# Fitting a nanobody to quinoa glutathione transferase

How does a binder cover greasy side chains without stranding the polar groups between them? That is the problem posed by this largely helical site on glutathione transferase from Chenopodium quinoa, where aromatic and aliphatic residues lie beside lysines, aspartates and a histidine. All structures and outcomes here are model predictions, and none has been measured in an experiment.

The target sequence: MANIVVWMEVKAHRFDPIATKLIHELLFTDFFGKEIDNAFVEENEAQLAKVLDVYKARLAMSKYLACKYFTLADLDHMPALQYLMRTKVKQLIDERPHVSAWCKDGLTRLAWEKVWALQEKRLKWLN

The starting nanobody: QVQLQESGGGLVQAGGSLRLSCAASGNTFGLDFMGWYRQAPGKEREFVAAIDSGGETNYADSVKGRFTISRDNAKNTVYLQMNSLKPEDTAVYYCASIAYGYWGQGTQVTVSS

Here is the predicted structure of the unmutated complex.
């Protein structure tokens, strides 16, 4: 479906570059013996806010990104969202009610919770 | 979206060396945090080494000083140089994109005494 592909491309080119930088900086810098660069975080938070405004506008008109039901376009975001919701970036999502609702809907799905439980065990070995 | 393919495993005598490679293909976005894990028979998968996009590394205590992780960003490839190998290093070694939870199929390393 063309909308699914479009939103997967939005994820890959707009969302992921910023989300990955924030996840790495906020959750994994200590693991690599580095300190958090707060200016870098602030810059990427501002850029993420712009991306989330695009998501906000779409999710105000549709329960899910690509269409009226949950698709791969939504599912692809869950790994990054699970990490981000553990950081101060959660505030950027929570202040956008439609984005927050969409995020919580995806993260509470039973199939995703099982996948995350396996991922979380693996991450404990890094900490 | 991302495919990880390990190579370079095999049989080696204790004290020997091996170099593992992990080639990434497909949509390679999100390979900033790469690592190696290993799983011996009957044991849980354990962390071995990790590298970030800037080349900073972290190692499990059991391999520090013996193993070196490195990367070639132009080739989207991560390496694990394993020196002074011990029988307890025998395991299937997995390459991982840790932030995205992608795993390779694994490559067998067997260290004979």

Residues are numbered sequentially along each chain, not by an antibody scheme. Every mutation is in the nanobody, and each design is compared with the template, meaning the best design so far.

## 1. What does Tyr100Phe do in CDR3?

Tyr100Phe is computed to be favorable and enters the template. The tyrosine hydrogen-bonds to target Thr20, whereas phenylalanine nestles among target Thr20, Ile23, Pro79, Ala80 and Tyr83. Losing the hydroxyl probably lets the ring settle into this mostly nonpolar patch. Binder Asp32 now hydrogen-bonds to Thr20, and the backbone of binder Ala99 to target Gln119.

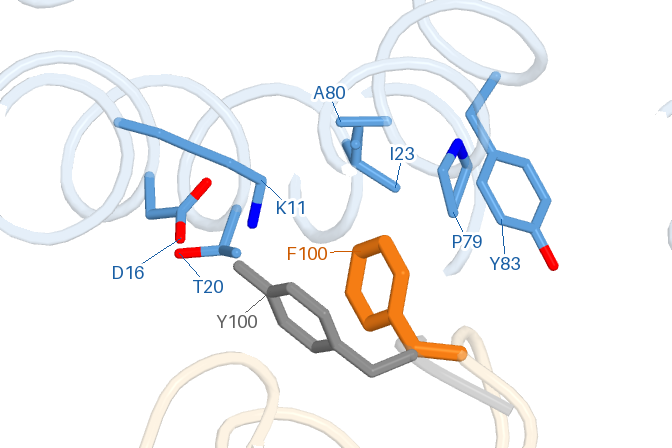
Tyr100Phe, with the old side chain gray, the new one orange, and target residues including Thr20, Ile23, Pro79 and Tyr83 blue. Here and below, any dashes link polar atoms that lie close in one sampled model; some don't hold up in repeat predictions, and the text doesn't count them.

## 2. How does Gly30Tyr fare in CDR1?

This design is predicted to bind better, so Tyr30 is carried forward. Glycine only grazes target Thr20, while tyrosine rests against it and hydrogen-bonds to target Lys11 and Asp16. A hydroxyl can both donate and accept, which plausibly suits these opposite charges. Binder Asn27 also gains a hydrogen bond to Asp16, though binder Asp32 loses its bond to Thr20.

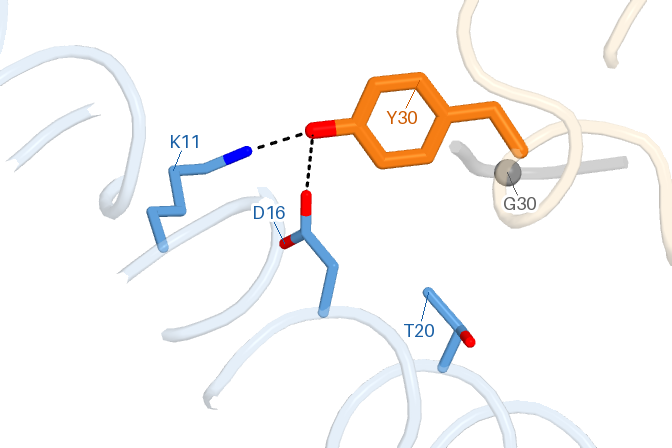
Gly30Tyr beside target Lys11, Asp16 and Thr20.

## 3. What happens when Phe100Ile replaces a ring with a branched chain?

Phe100Ile is strongly disfavored by the calculation, and the template stands. Phenylalanine lies against target Thr20, Pro79 and Tyr83, but isoleucine merely brushes target Gln119. Hydrophobicity alone seems insufficient without the reach and flat face of the ring.

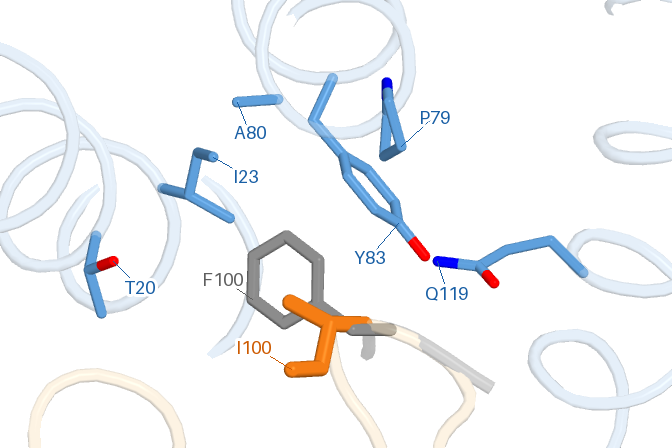
Phe100Ile with target Thr20, Pro79, Tyr83 and Gln119.

## 4. How does the long, charged side chain of Phe100Lys compare?

The lysine design is predicted to bind far worse and is set aside. Packing against target Thr20, Pro79 and Tyr83 gives way to a faint touch on target Gln119, and binder Tyr30 loses its hydrogen bond to target Lys11. A flexible, charged chain is probably a poor match for the surface the ring covers.

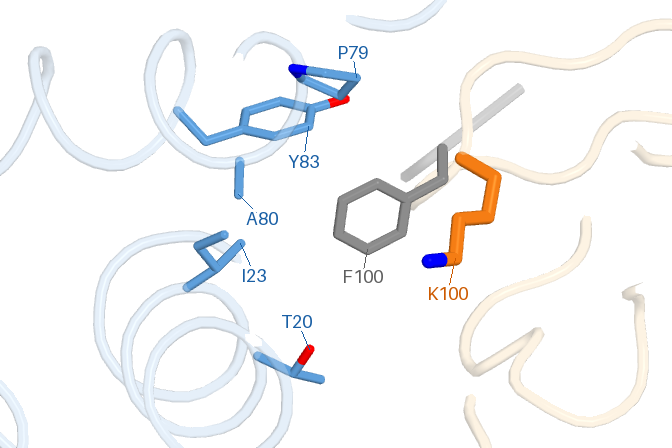
Phe100Lys with target Thr20, Ile23, Pro79, Ala80 and Tyr83.

## 5. What about a small polar residue, as in Phe100Thr?

Phe100Thr is computed to be highly unfavorable, so Phe100 stays. Threonine gives up the ring's contacts with target Thr20, Pro79 and Tyr83 and scarcely reaches target Gln119. It appears too short to fill the vacated space.

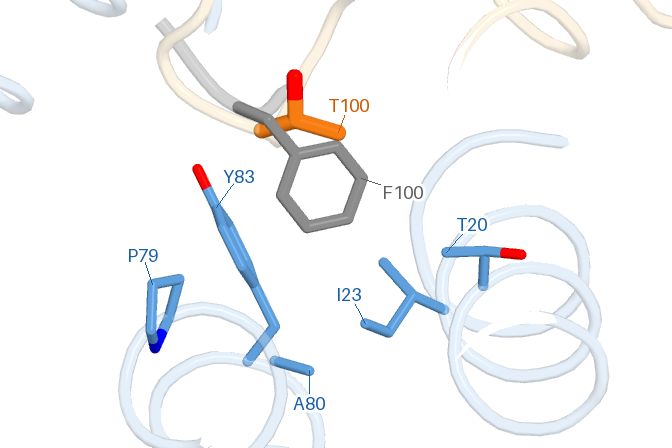
Phe100Thr near target Thr20, Pro79 and Tyr83.

## 6. Does the hydroxyl added by Phe29Tyr matter in CDR1?

The mutation is computed to be about neutral, and the template keeps Phe29. Either ring lies against target Asp16, Pro17 and Thr20. The hydroxyl finds no hydrogen-bonding partner on the target, which may be why little changes.

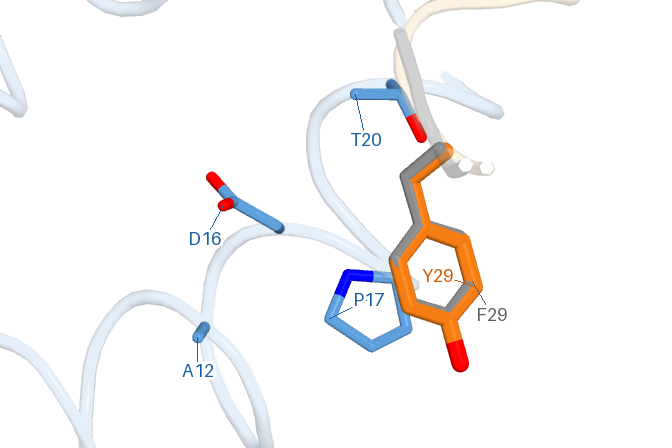
Phe29Tyr alongside target Ala12, Asp16, Pro17 and Thr20.

## 7. What follows when Phe33Trp enlarges a CDR1 ring?

Phe33Trp is heavily disfavored by the calculation and is dropped. In the template, binder Phe33 sits in a hydrophobic cluster formed by target Phe28, Phe31, Phe32 and Leu126. With tryptophan, the nanobody cannot be placed reliably. The larger indole may crowd the cluster, but there are no trustworthy contacts to confirm this.

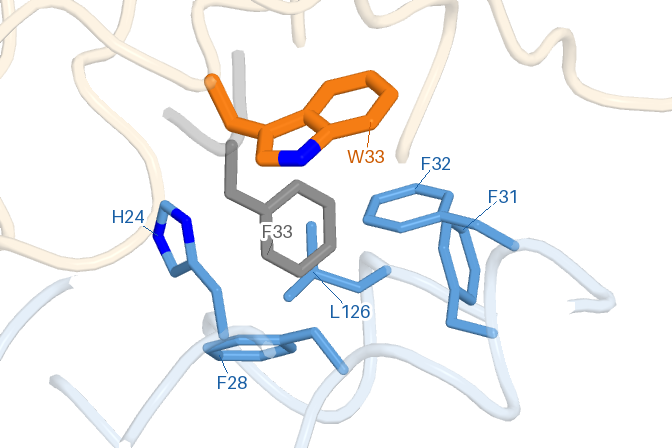
Phe33Trp with target His24, Phe28, Phe31, Phe32 and Leu126.

## 8. How do Glu56Trp in CDR2 and Ala99His in CDR3 fare together?

The double mutant is predicted to bind far worse, and neither mutation is kept. Binder Glu56 leans on target Phe32 and Lys34. Binder Ala99 touches target Phe28 and Tyr83, while its backbone hydrogen-bonds to target Tyr83 and Gln119. The new design has no dependable binding geometry, so although added bulk is a plausible cause, neither mutation can be singled out.

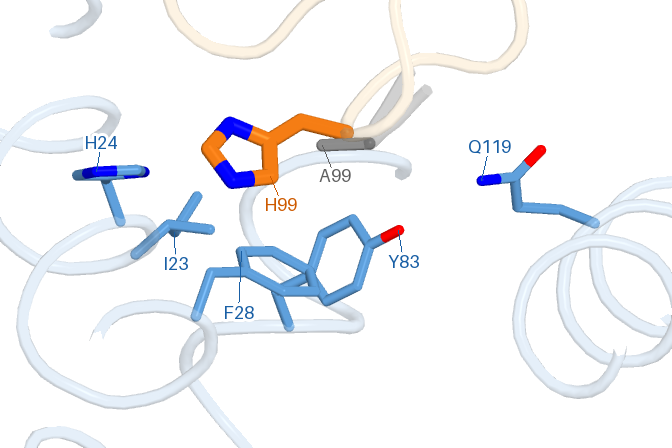
Ala99His, with the variant laid onto the template's pose, near target His24, Phe28, Tyr83 and Gln119.

## 9. What does Phe100Arg bring to CDR3?

Phe100Arg is computed to be very unfavorable, leaving the template unchanged. Arginine forms a salt bridge with target Asp16, but it also approaches the like charge of target Lys11 and abandons the packing on target Thr20, Pro79 and Tyr83. Binder Asn27 and Tyr30 lose their hydrogen bonds to Asp16 and Lys11, respectively. The new ion pair apparently cannot repay these costs.

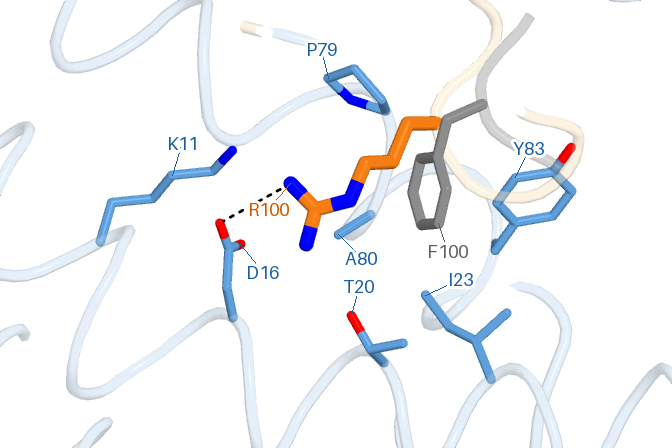
Phe100Arg with target Lys11, Asp16, Thr20, Pro79 and Tyr83.

## 10. What is the effect of a flexible side chain in Phe33Met?

This design is predicted to bind about as well as the template, which retains Phe33. Methionine keeps contact with target Phe28 and Phe32 and trades target Phe31 and Leu126 for His24. Binder Asp32 and Asp52 gain hydrogen bonds to that histidine, while some other CDR1 contacts lapse. Gains and losses seem to cancel, suggesting that position 33 need not be aromatic.

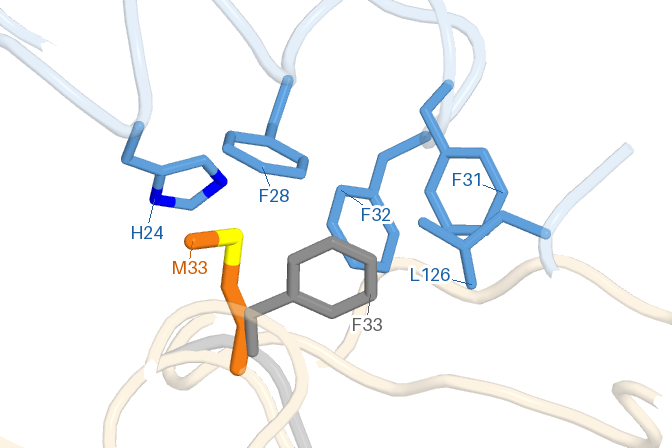
Phe33Met among target His24, Phe28, Phe31, Phe32 and Leu126.

## 11. What comes of exchanging a charge for a ring with Asp32Phe?

Asp32Phe is favored by the calculation and joins the template. The CDR1 aspartate only skims target Thr20 and His24, whereas phenylalanine presses against both and against target Ile23 and Phe28. The ring probably covers nonpolar surface that a carboxylate leaves unused. Binder Asp52 also picks up a hydrogen bond to target His24.

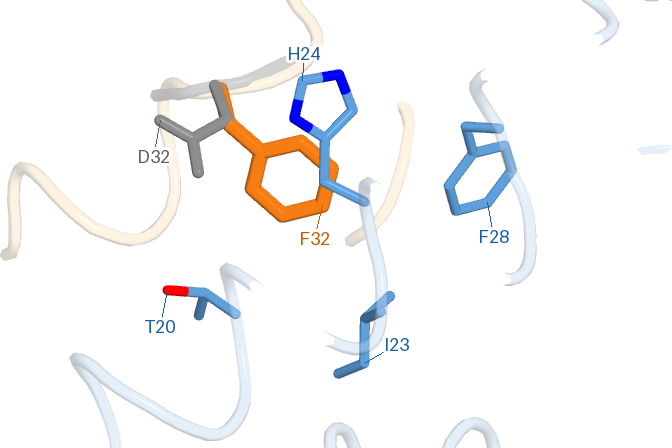
Asp32Phe beside target Thr20, Ile23, His24 and Phe28.

## 12. How does CDR2 respond to Thr57Pro?

With Thr57Pro, the nanobody is predicted to bind much worse, so Thr57 remains. Both residues make only glancing contact with target Phe32, so the local contacts do not explain the result. Proline restricts the backbone and removes an amide hydrogen, which might shift the binder. That would fit the distant changes, including lost hydrogen bonds from binder Asn27 and Tyr30.

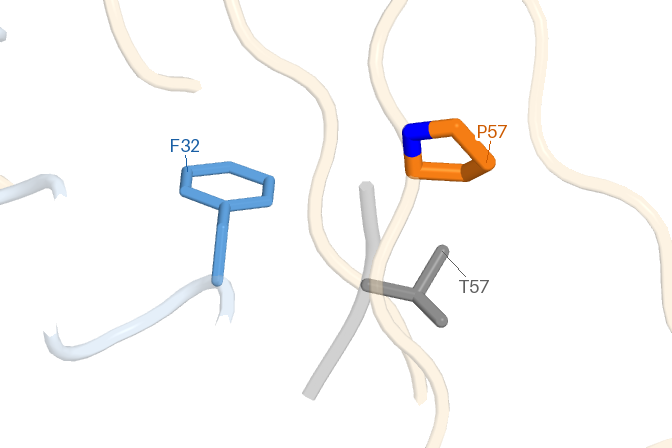
Thr57Pro next to target Phe32.

## 13. What does Tyr30Arg do in CDR1?

Tyr30Arg is computed to be unfavorable and is not adopted. Tyrosine hydrogen-bonds to target Lys11 and lies against target Asp16 and Thr20. Arginine instead bonds to the backbone of target Asp76 and brings a positive charge close to Lys11. Repulsion and lost packing likely outweigh the new bond.

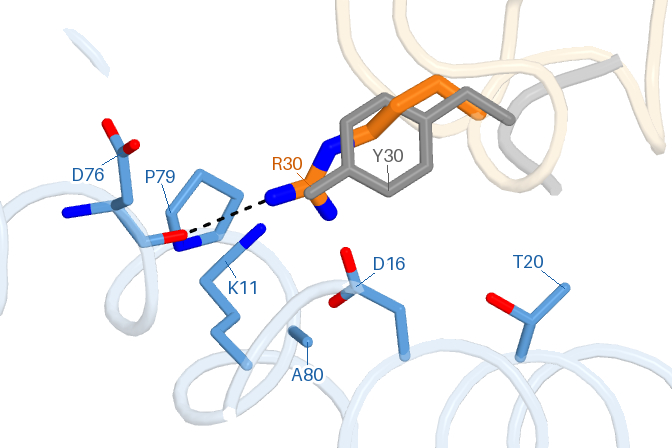
Tyr30Arg with target Lys11, Asp16, Thr20 and Asp76.

## 14. How does a neutral amide compare in Phe32Asn?

The mutation is disfavored by the calculation, and the binder keeps its Phe32. The ring's packing against target Thr20, Ile23, His24 and Phe28 dwindles to light touches on target Thr20, Lys21 and His24. Since both asparagine and aspartate trail phenylalanine here, the ring's advantage probably comes from covering the surface, beyond simply removing a charge.

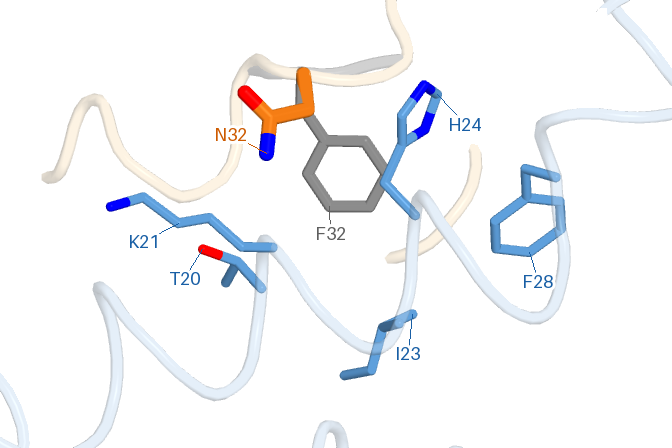
Phe32Asn near target Thr20, Lys21, Ile23, His24 and Phe28.

## 15. What happens when Ala99Glu puts an acid in CDR3?

This design is predicted to bind far worse, so Ala99 stays. Alanine sits against target Phe28, with its backbone hydrogen-bonded to target Tyr83 and Gln119. The glutamate design yields no reliable placement on the target. A longer, charged side chain may be hard to accommodate where the backbone comes so close, though that remains conjecture.

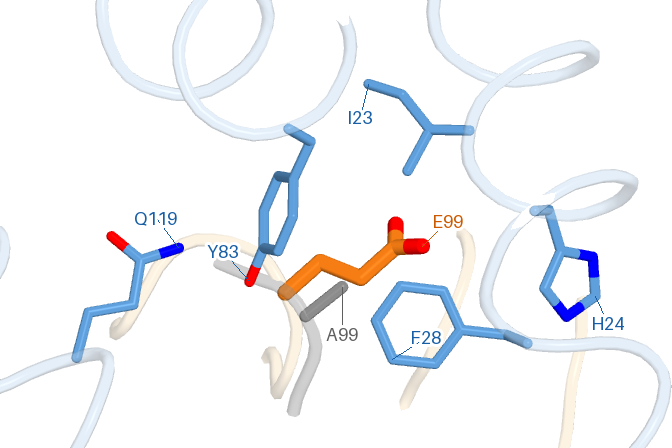
Ala99Glu with target Ile23, His24, Phe28, Tyr83 and Gln119.

## 16. What do Ser53Asn in CDR2 and Ala99Thr in CDR3 do as a pair?

Together they are computed to be unfavorable, and both are discarded. Binder Ser53 brushes target His24, while asparagine makes no lasting contact. Threonine preserves alanine's contacts, adds packing on target His24 and Tyr83, and hydrogen-bonds to His24. Meanwhile, binder Asn27 loses its bond to target Asp16, and binder Phe29 and Tyr30 lose their packing on target Thr20. Local gains may be offset in CDR1, but the effects of the two mutations cannot be separated.

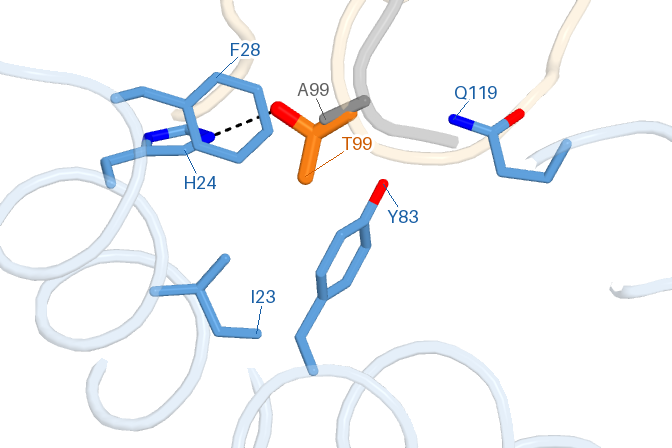
Ala99Thr beside target His24, Phe28, Tyr83 and Gln119.

## 17. What is the effect of removing a CDR2 charge with Asp52Ser?

The serine design is predicted to bind worse, and the template holds on to Asp52. Aspartate hydrogen-bonds to target His24, forms a salt bridge with target Lys34, and rests against target His24 and Phe32. Serine retains only the Phe32 contact. The carboxylate seems useful because it has complementary partners within reach.

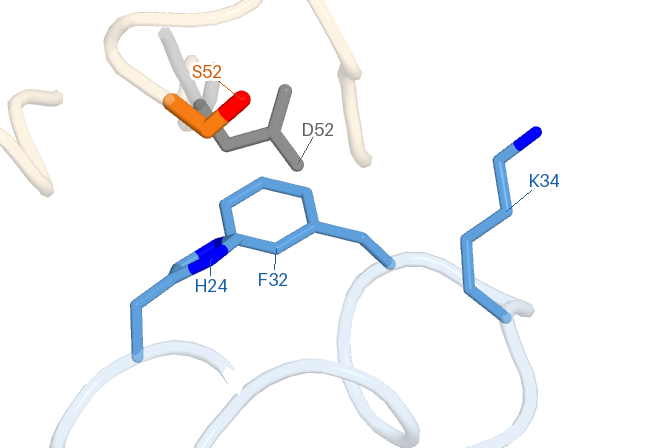
Asp52Ser with target His24, Phe32 and Lys34.

## 18. How do Phe29Pro in CDR1 and Glu56Asn in CDR2 fare together?

The pair is favored by the calculation, and both mutations enter the template. Proline meets target Asp16, Pro17 and Thr20 just as phenylalanine does, and asparagine keeps glutamate's contacts with target Phe32 and Lys34. Binder Ala99 loses its packing on target Phe28, so the contacts offer no clear reason for the gain. A stiffer CDR1 or the removal of a charge might help, but neither mutation is tested alone.

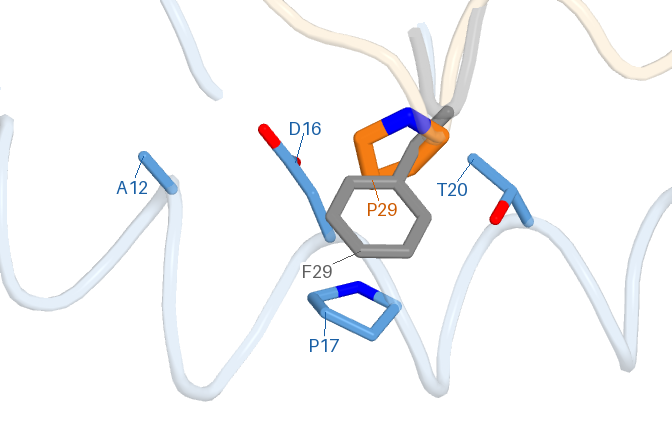
Phe29Pro alongside target Ala12, Asp16, Pro17 and Thr20.

## Which design comes out on top?

Design 18 is the best overall, carrying Phe29Pro, Gly30Tyr, Asp32Phe, Glu56Asn and Tyr100Phe. It is predicted to bind far better than the starting nanobody, and its interface is modelled with confidence.

Its sequence: QVQLQESGGGLVQAGGSLRLSCAASGNTPYLFFMGWYRQAPGKEREFVAAIDSGGNTNYADSVKGRFTISRDNAKNTVYLQMNSLKPEDTAVYYCASIAFGYWGQGTQVTVSS

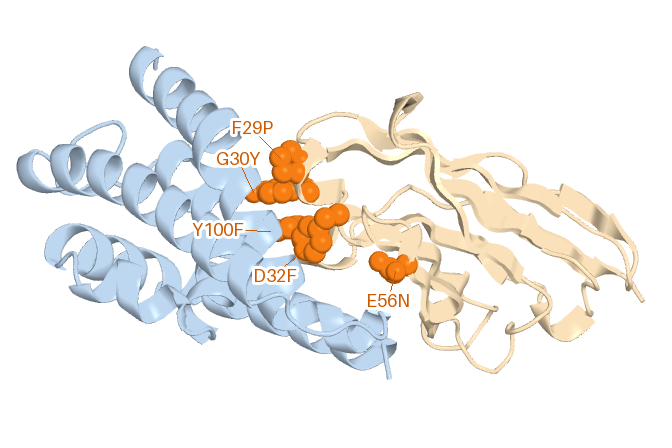
The whole final complex, with the target pale blue, the binder pale orange, and side chains that differ from the start as orange spheres.

## What does this target want from a binder?

The predictions favor aromatic rings around target Thr20. Phenylalanine at binder position 100 reaches target Pro79 and Ala80 and outdoes every alternative tried, while phenylalanine at binder position 32 covers target Ile23, His24 and Phe28. Binder position 33 suits a hydrophobic side chain the size of phenylalanine or methionine.

Polar groups are favored where they have matching partners: binder Tyr30 with target Lys11, and binder Asp52 with target His24 and, in some models, Lys34. Alanine at binder position 99 is the safest choice seen, with its backbone bonded to target Tyr83 and Gln119. Binder Pro29 and Asn56 are supported only as a pair. Framework residues Tyr37, Arg45, Phe47 and Trp103 cover the target's C-terminal helix, although no mutation tests their contribution.

The predictions argue against arginine near target Lys11 and, in the binder, against a nonaromatic residue at 100, a small polar one at 32, tryptophan at 33, proline at 57 and glutamate at 99. They also suggest judging any new hydrogen bond or salt bridge against the packing that it displaces.